Binder mutations at the surface of a YueH-like protein

A methionine at the very start of the chain is the most distinctive residue of this site on the YueH-like protein from Bacillaceae. The site also takes in strands bearing tyrosines, aliphatic side chains and positive charges, along with nearby helices and loops.

Target sequence: MKVRKANIIHNGEEIRNVYIYENKKEEYILVAVPQLEWSKIIKYEEINDKTREHLQNSIAKRSNENIAISLSSKITQWILEM

The binder is a 69-residue minibinder with three helices and a long loop between the second and third.

Starting sequence: SSEPGRRFLAAFREFEAENPQVEERFRELGAGPDDDDVEEDVREINPEMGARFEAEAEAVDRADELADQ

Modelled complex:
């Protein structure tokens, strides 16, 4: 499992750590942001050109739109680099 | 996220607050506002926390599968 530094600051709130776990055997990625009490399991077959939008909508329920936009972009990029 | 996933994250947030090993590692690496591609293996920072994360991730995946059935 990897931890990435998010470096997202909005209204004095900082999102510091994003945890990414890849299970290649079971073909999924878990992304977790404990500061937001948010996590998502993304199966390999679900990764497509709409993944960022799906992440953004999910994160926005636990935060706000500005954080959701920034975080969804970073997570999507990190998933693709794997 | 599922109900088990939210409980896992709440417990883990408490663990992080009591065990700042992740933040200490980033400070040692010089990670600051301009180092937004810093990545670290959790098992190298804290082997117990890394192993726990991986076990809990598998438990969350199982709970999501059961909810979909």
């Amino acid at each position: 499992m990897k931890v990435r530094k998010a470096n997202i600051i909005h209204n004095g709130e900082e999102i510091r750590n994003v945890y990414i776990y890849e299970n290649k055997k079971e073909e999924y990625i878990l992304v977790a942001v404990p500061q937001l009490e948010w996590s998502k399991i993304i199966k390999y077959e679900e990764i497509n050109d709409k993944t960022r939008e799906h992440l953004q909508n999910s994160i926005a329920k636990r935060s706000n739109e500005n954080i959701a936009i920034s975080l969804s972009s970073k997570i999507t990029q990190w998933i693709l680099e794997m | 996220s599922s109900e088990p996933g939210r409980r896992f994250l709440a417990a883990f947030r408490e663990f992080e607050a009591e065990n700042p090993q992740v933040e200490e590692r980033f400070r040692e690496l010089g990670a600051g506002p301009d180092d937004d591609d810093v990545e670290e293996d959790v098992r190298e920072i804290n082997p117990e926390m890394g192993a726990r994360f991986e076990a809990e991730a598998e438990a969350v995946d199982r709970a999501d599968e059961l909810a979909d059935q």

All structures here are computed rather than measured, and each mutation's effect is inferred from how the predicted interface is rated. Each variant is compared with the parent, the best design up to that point. Mutations are always in the binder.

What follows from P33S, which puts serine in place of a proline in the long loop? The starting design has no reliable pose, so the proline's contacts are unknown. The variant ranks about level with the parent and is not kept. S33 only grazes the target's K5, which suggests that it adds little.

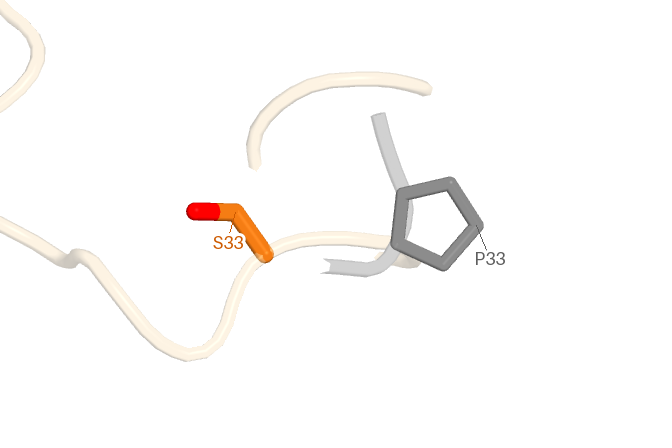
P33S is shown with the old binder laid onto the new pose, the old side chain gray and the new one orange; target residues, blue in close-ups, are too distant to appear. Throughout, dashed lines are the polar contacts of just the one model drawn; the text follows the consensus of the predictions, so the two can differ.

How does the design fare with E16I in helix 1 and D35V in the loop, replacing two acids whose partners cannot be assigned? It ranks lower, and both mutations are dropped. The variant has no dependable pose either, so contacts offer no explanation.

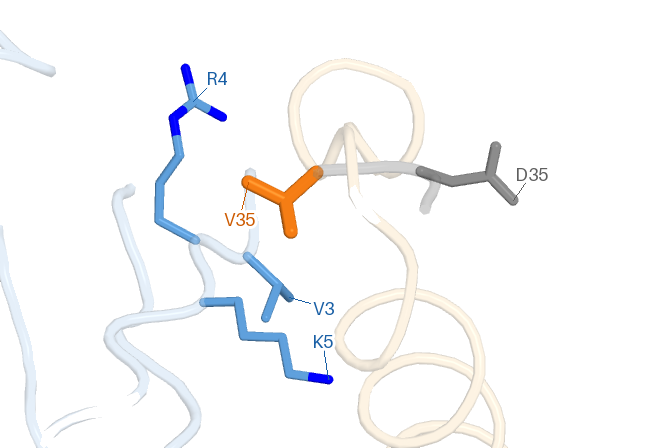
D35V is shown near the target's V3, R4 and K5, with the old binder laid onto the new pose.

What does D41R do, reversing a loop charge in the same poorly placed parent? It is predicted to weaken binding, and the aspartate stays. The pose remains uncertain. An arginine might be unwelcome at a site rich in lysine and arginine, but that is only a chemical guess.

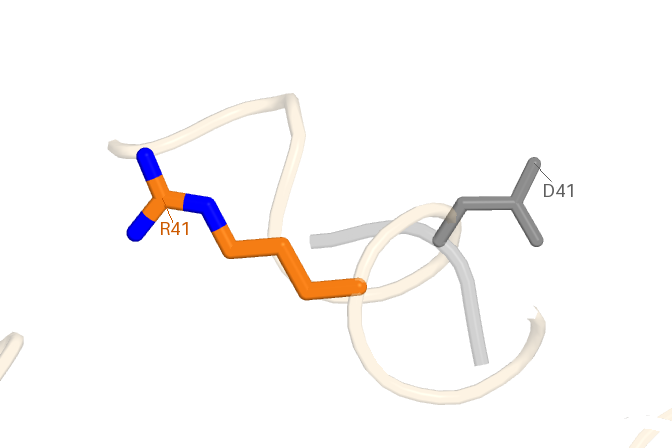
D41R is shown with the old binder laid onto the new pose and no target residue near enough to draw.

What happens when F26R puts a charge in helix 2 and A57V enlarges a side chain in helix 3, neither with known contacts? The pair ranks below the parent and is set aside. With no trustworthy placement before or after, the cause is unresolved.

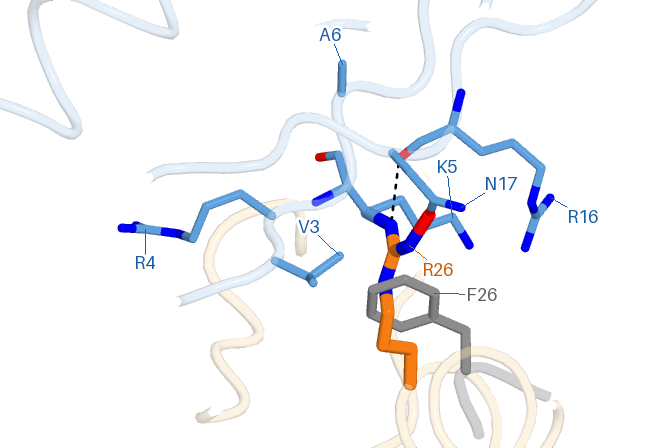
F26R is shown with the target's V3, R4, K5, A6, R16 and N17.

Where does a variant rank if E39W and V42E exchange a loop acid for tryptophan and a loop valine for an acid? Again the old residues have no assignable partners. It ranks lower, leaving the starting design as the parent. No clear pose emerges to show which mutation matters.

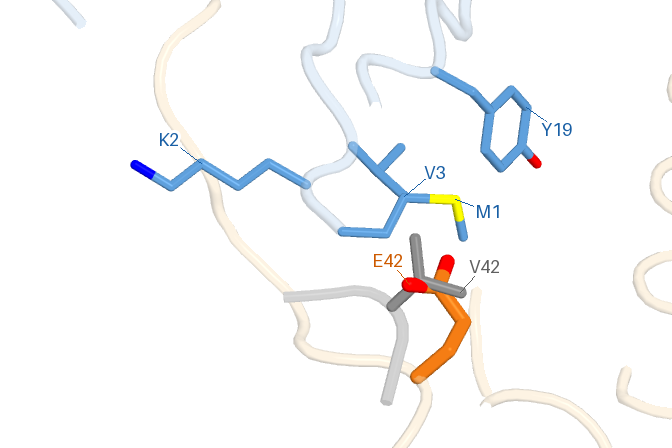
V42E is shown with the target's M1, K2, V3 and Y19.

What comes of D61F, which turns a helix 3 aspartate with undefined contacts into an aromatic residue? It is predicted to strengthen binding, and the variant becomes the parent. The binder now has a credible pose, with F61 resting against the target's E26, Y28 and I41. A ring probably suits the tyrosine and isoleucine surfaces, whereas aspartate would cover little of them and could repel the glutamate.

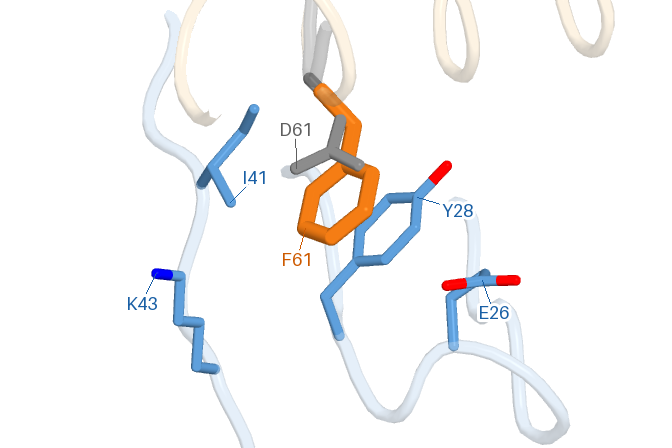
D61F is shown with the target's E26, Y28, I41 and K43.

In helix 1, F12 lies against the target's M1, Y19, A32 and P34. What is the effect of F12L? The variant ranks higher, and the leucine is carried forward. L12 touches only Y19 and P34 of that set. Elsewhere, the binder's F15 gains the target's Y19 and its D64 gains I41, while its E54 and E58 lose contacts with the target's M1 and Y21. The smaller side chain may let the helices settle more comfortably.

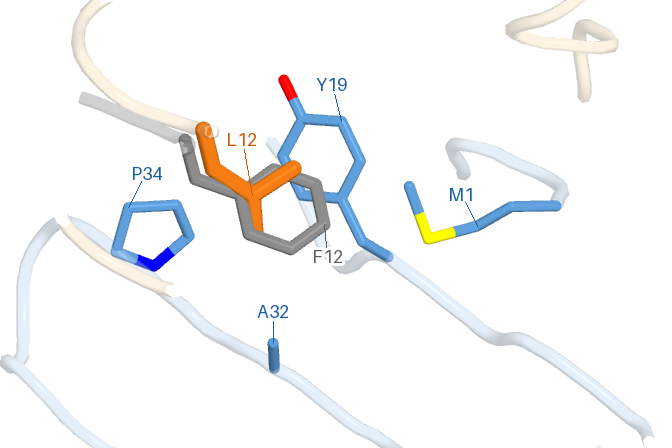
F12L is shown with the target's M1, Y19, A32 and P34.

L12 meets the target's Y19 and P34, and F61 meets its E26, Y28 and I41. How do L12I and F61I compare? Together they are predicted to weaken binding, so neither is kept. I12 has the same partners as leucine, while I61 holds the target's Y28 and gains Y21 but loses E26 and I41. The binder's E23 adds a hydrogen bond to the target's N17. Losing the ring's reach is a plausible cause, though isoleucine is also less suited to a helix than leucine, and the two effects cannot be separated.

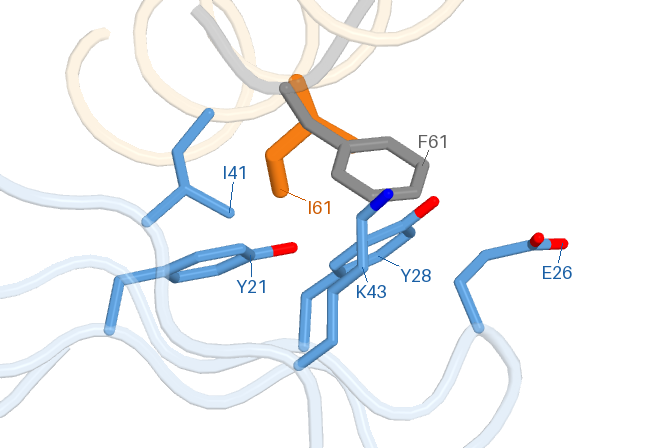
F61I is shown with the target's Y21, E26, Y28, I41 and K43.

The binder's terminal S1 brushes the target's R62, while E16 in helix 1 hydrogen-bonds to the target's N17 and Y19 and lies against that tyrosine. What do S1D and E16V bring? The variant ranks lower and is discarded. D1 finds no stable partner, and V16 scarcely reaches the target's Y19 and P34. Among other shifts, the binder's E23 loses a salt bridge to the target's K5, and its D64 gains one to K43. The lost hydrogen bonds of E16 are a likely cost, although S1D may contribute.

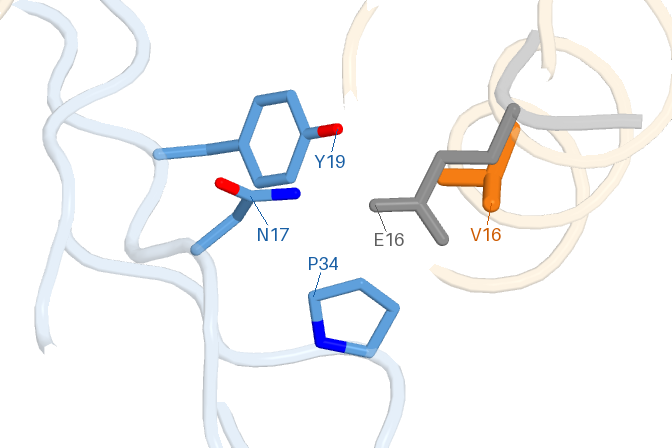
E16V is shown with the target's N17, Y19 and P34.

What about E16Y alone, offering a hydroxyl group where glutamate bonds to the target's N17 and Y19? Predicted binding weakens, and E16 stays. Y16 hydrogen-bonds to the target's Y19 but loses the packing there and the bond to N17. The binder's F15 also leaves that tyrosine and its E23 loses the bridge to the target's K5, though new contacts form elsewhere. Taken with the valine and isoleucine variants, this suggests that the position favors a flexible polar group able to reach both partners.

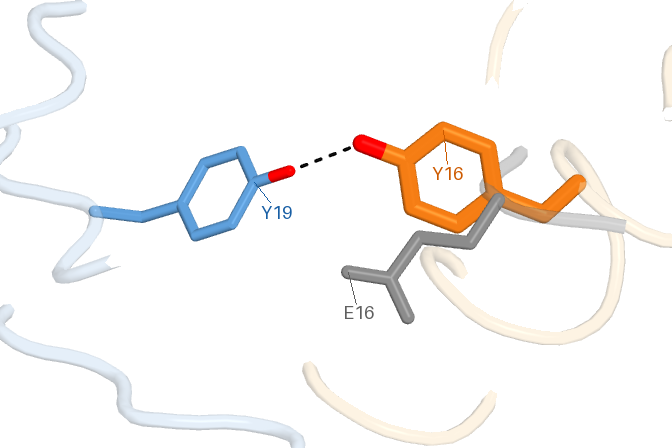
E16Y is shown beside the target's Y19, with the old binder laid onto the new pose.

Loop residue E40 forms a backbone-to-backbone hydrogen bond with the target's V3. Does E40V change anything? It ranks higher and joins the parent. The backbone bond persists, and new hydrogen bonds link the binder's E23, D36 and E54 to the target's N17, R4 and M1, respectively, while the binder's V42 loses its packing against V3. Valine favors an extended backbone, so it may steady this segment alongside the target's strand.

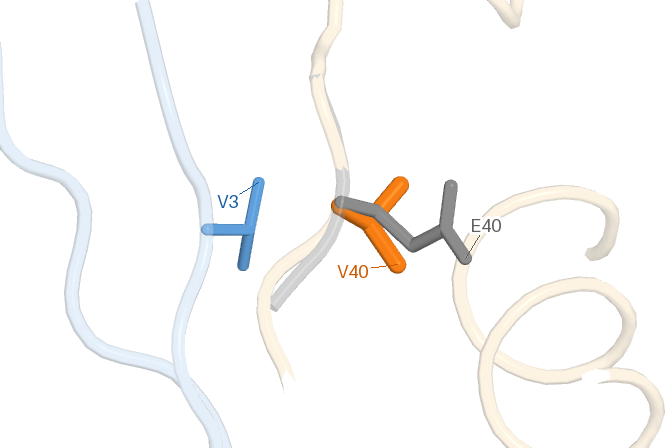
E40V is shown with the target's V3.

In helix 2, E23 makes a salt bridge with the target's K5 and a hydrogen bond to its N17, and the backbone of loop residue G32 bonds to the target's N7. How do E23L and G32T fare? The ranking is essentially unchanged, and the parent stands. L23 only skims the target's Y19, T32 has no lasting contact, and the binder's R27 comes near the like-charged R16 of the target. The lost polar contacts seem dispensable, perhaps because water competes for them.

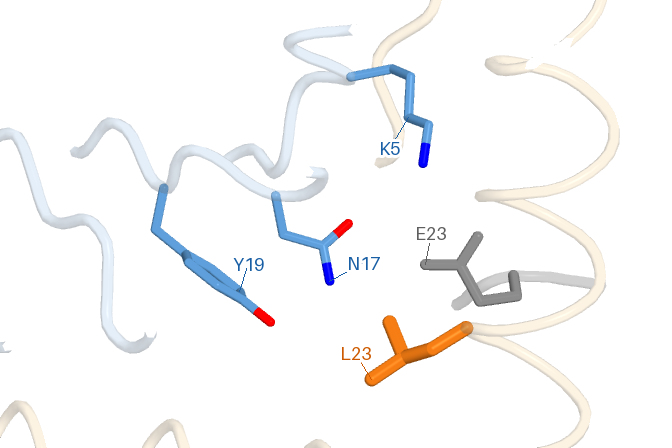
E23L is shown with the target's K5, N17 and Y19.

F26 in helix 2 covers the target's V3, R4 and K5, and F53 in helix 3 sits against its M1. What results from F26I with F53I? Binding is predicted to strengthen, and both pass into the parent. I26 keeps the target's V3 and K5 but not R4, and I53 still meets M1. Helix 1 contacts shift, with the binder's F8 replacing L9 against the target's S39. Less bulk may ease the fit, but the contacts give no clear explanation and neither mutation is isolated.

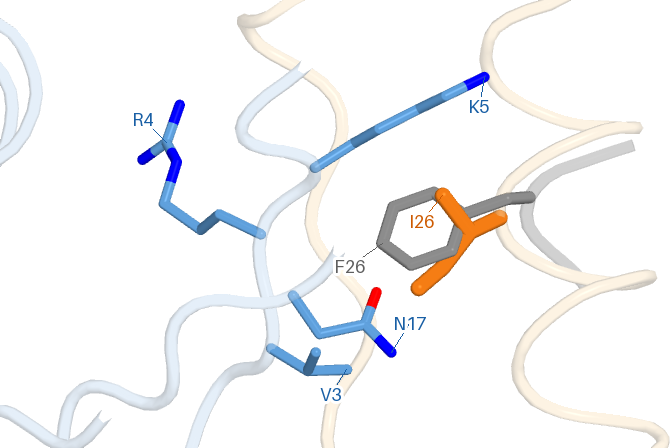
F26I is shown with the target's V3, R4, K5 and N17.

I26 now touches the target's V3 and K5, while loop residue D35 hardly reaches its N7. What happens with the reversal I26F plus D35N? This variant ranks higher and takes over as parent. F26 regains the target's R4, and N35 remains marginal. The binder's G32 recovers a bond to the target's N7 that was lost in the previous step, its E39 forms a salt bridge with K2, and its V40 settles against V3. The ring's wider coverage or a better-seated loop could be responsible. The result hints, without proving it, that F53I drove the previous gain.

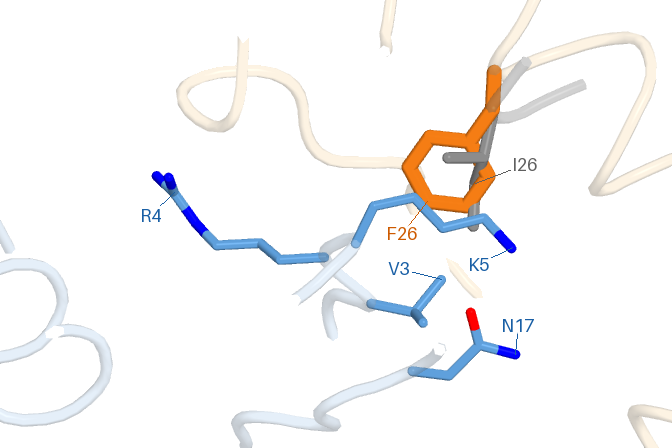
I26F is shown with the target's V3, R4, K5 and N17.

L12 in helix 1 rests on the target's Y19 and P34. How does L12K rank? It falls far below the parent and is rejected. K12 reaches the target's M1, Y19, A32 and P34, just as phenylalanine did, and the binder's V40 loses its packing against the target's V3. The likely penalty is burying a charge among largely nonpolar groups with no acid to balance it. Touching more residues need not mean a better fit.

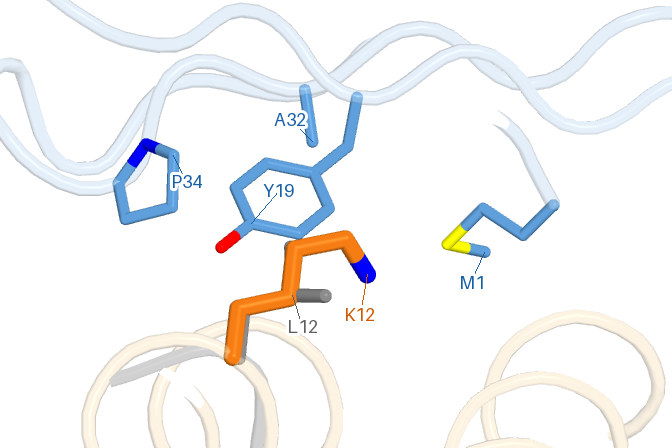
L12K is shown with the target's M1, Y19, A32 and P34.

Loop residue D37 sits close to another negative charge, the target's E81. What does D37S do? Predicted binding stays about the same, and the mutation is not adopted. S37 makes only glancing contact with the target's R4. The repulsion it removes is probably mild, perhaps screened by solvent or offset by nearby positive charges.

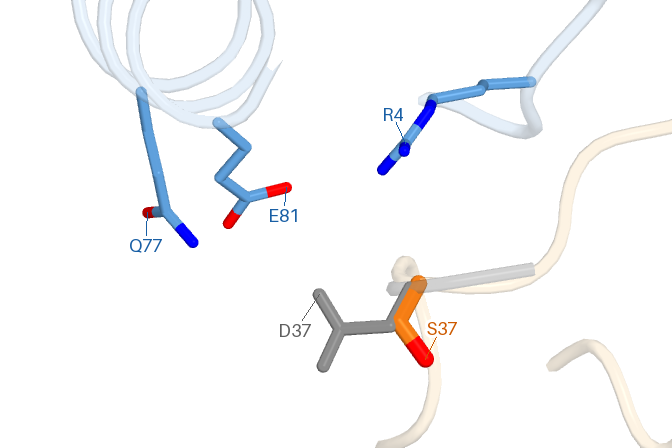
D37S is shown with the target's R4, Q77 and E81.

In this parent, E23 in helix 2 pairs with the target's K5, and the loop backbone at G32 bonds to the target's N7. What is the outcome of E23W with G32H? The variant ranks lower, so the parent is retained. W23 trades the salt bridge for packing against the target's N17, and H32 keeps the backbone bond. The binder's E39 and V40 lose their salt bridge and packing with the target's K2 and V3, while its V42 and R62 gain contacts with the target's V3 and E26. Since the E23L variant tolerated losing the bridge, added bulk disturbing the loop is a more plausible cause, though either mutation could supply it.

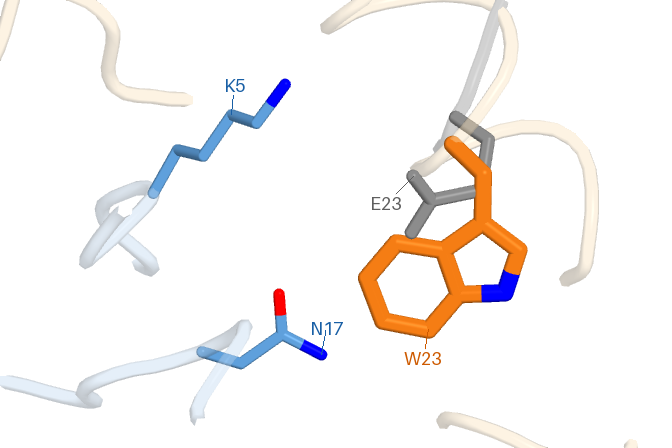
E23W is shown with the target's K5 and N17.

The best design overall carries F12L, D35N, E40V, F53I and D61F. It ranks far above the start and has a confidently predicted interface.

Final sequence: SSEPGRRFLAALREFEAENPQVEERFRELGAGPDNDDVEVDVREINPEMGARIEAEAEAVFRADELADQ

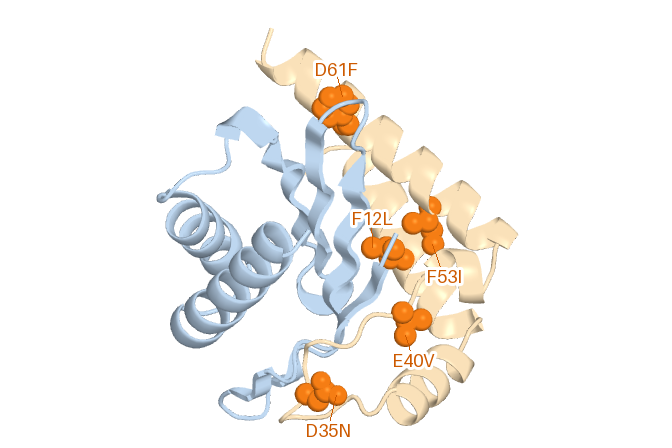
The final complex is shown with the target pale blue, the binder pale orange and the side chains that differ from the start as orange spheres.

The predictions favor a binder that covers this target's nonpolar surfaces with side chains of fitting size. The clearest preferences are phenylalanine at binder position 61, against the target's Y28 and I41, and leucine at 12, against its Y19 and P34. The target's M1 is surrounded by the binder's F8, V42, I53 and E54, and the binder's F26 spans the target's V3 to K5. In the loop, V40 and V42 pair backbone to backbone with the target's V3 and M1, and a strand-favoring valine is preferred to glutamate at 40.

Among polar positions, the predictions favor glutamate at 16, reaching the target's N17 and Y19. The binder's E39 and D41 pair with the target's K2, and its E65 and D68 with K43, though their separate worth is not established. Binder positions 23 and 37 appear more forgiving. The main thing to avoid is a buried charge such as lysine at 12. Aspartate at 61 and tyrosine at 16 are also disfavored, as are, on the weaker evidence of paired mutations, branched nonpolar residues at 16 and bulky rings at 23 and 32 together.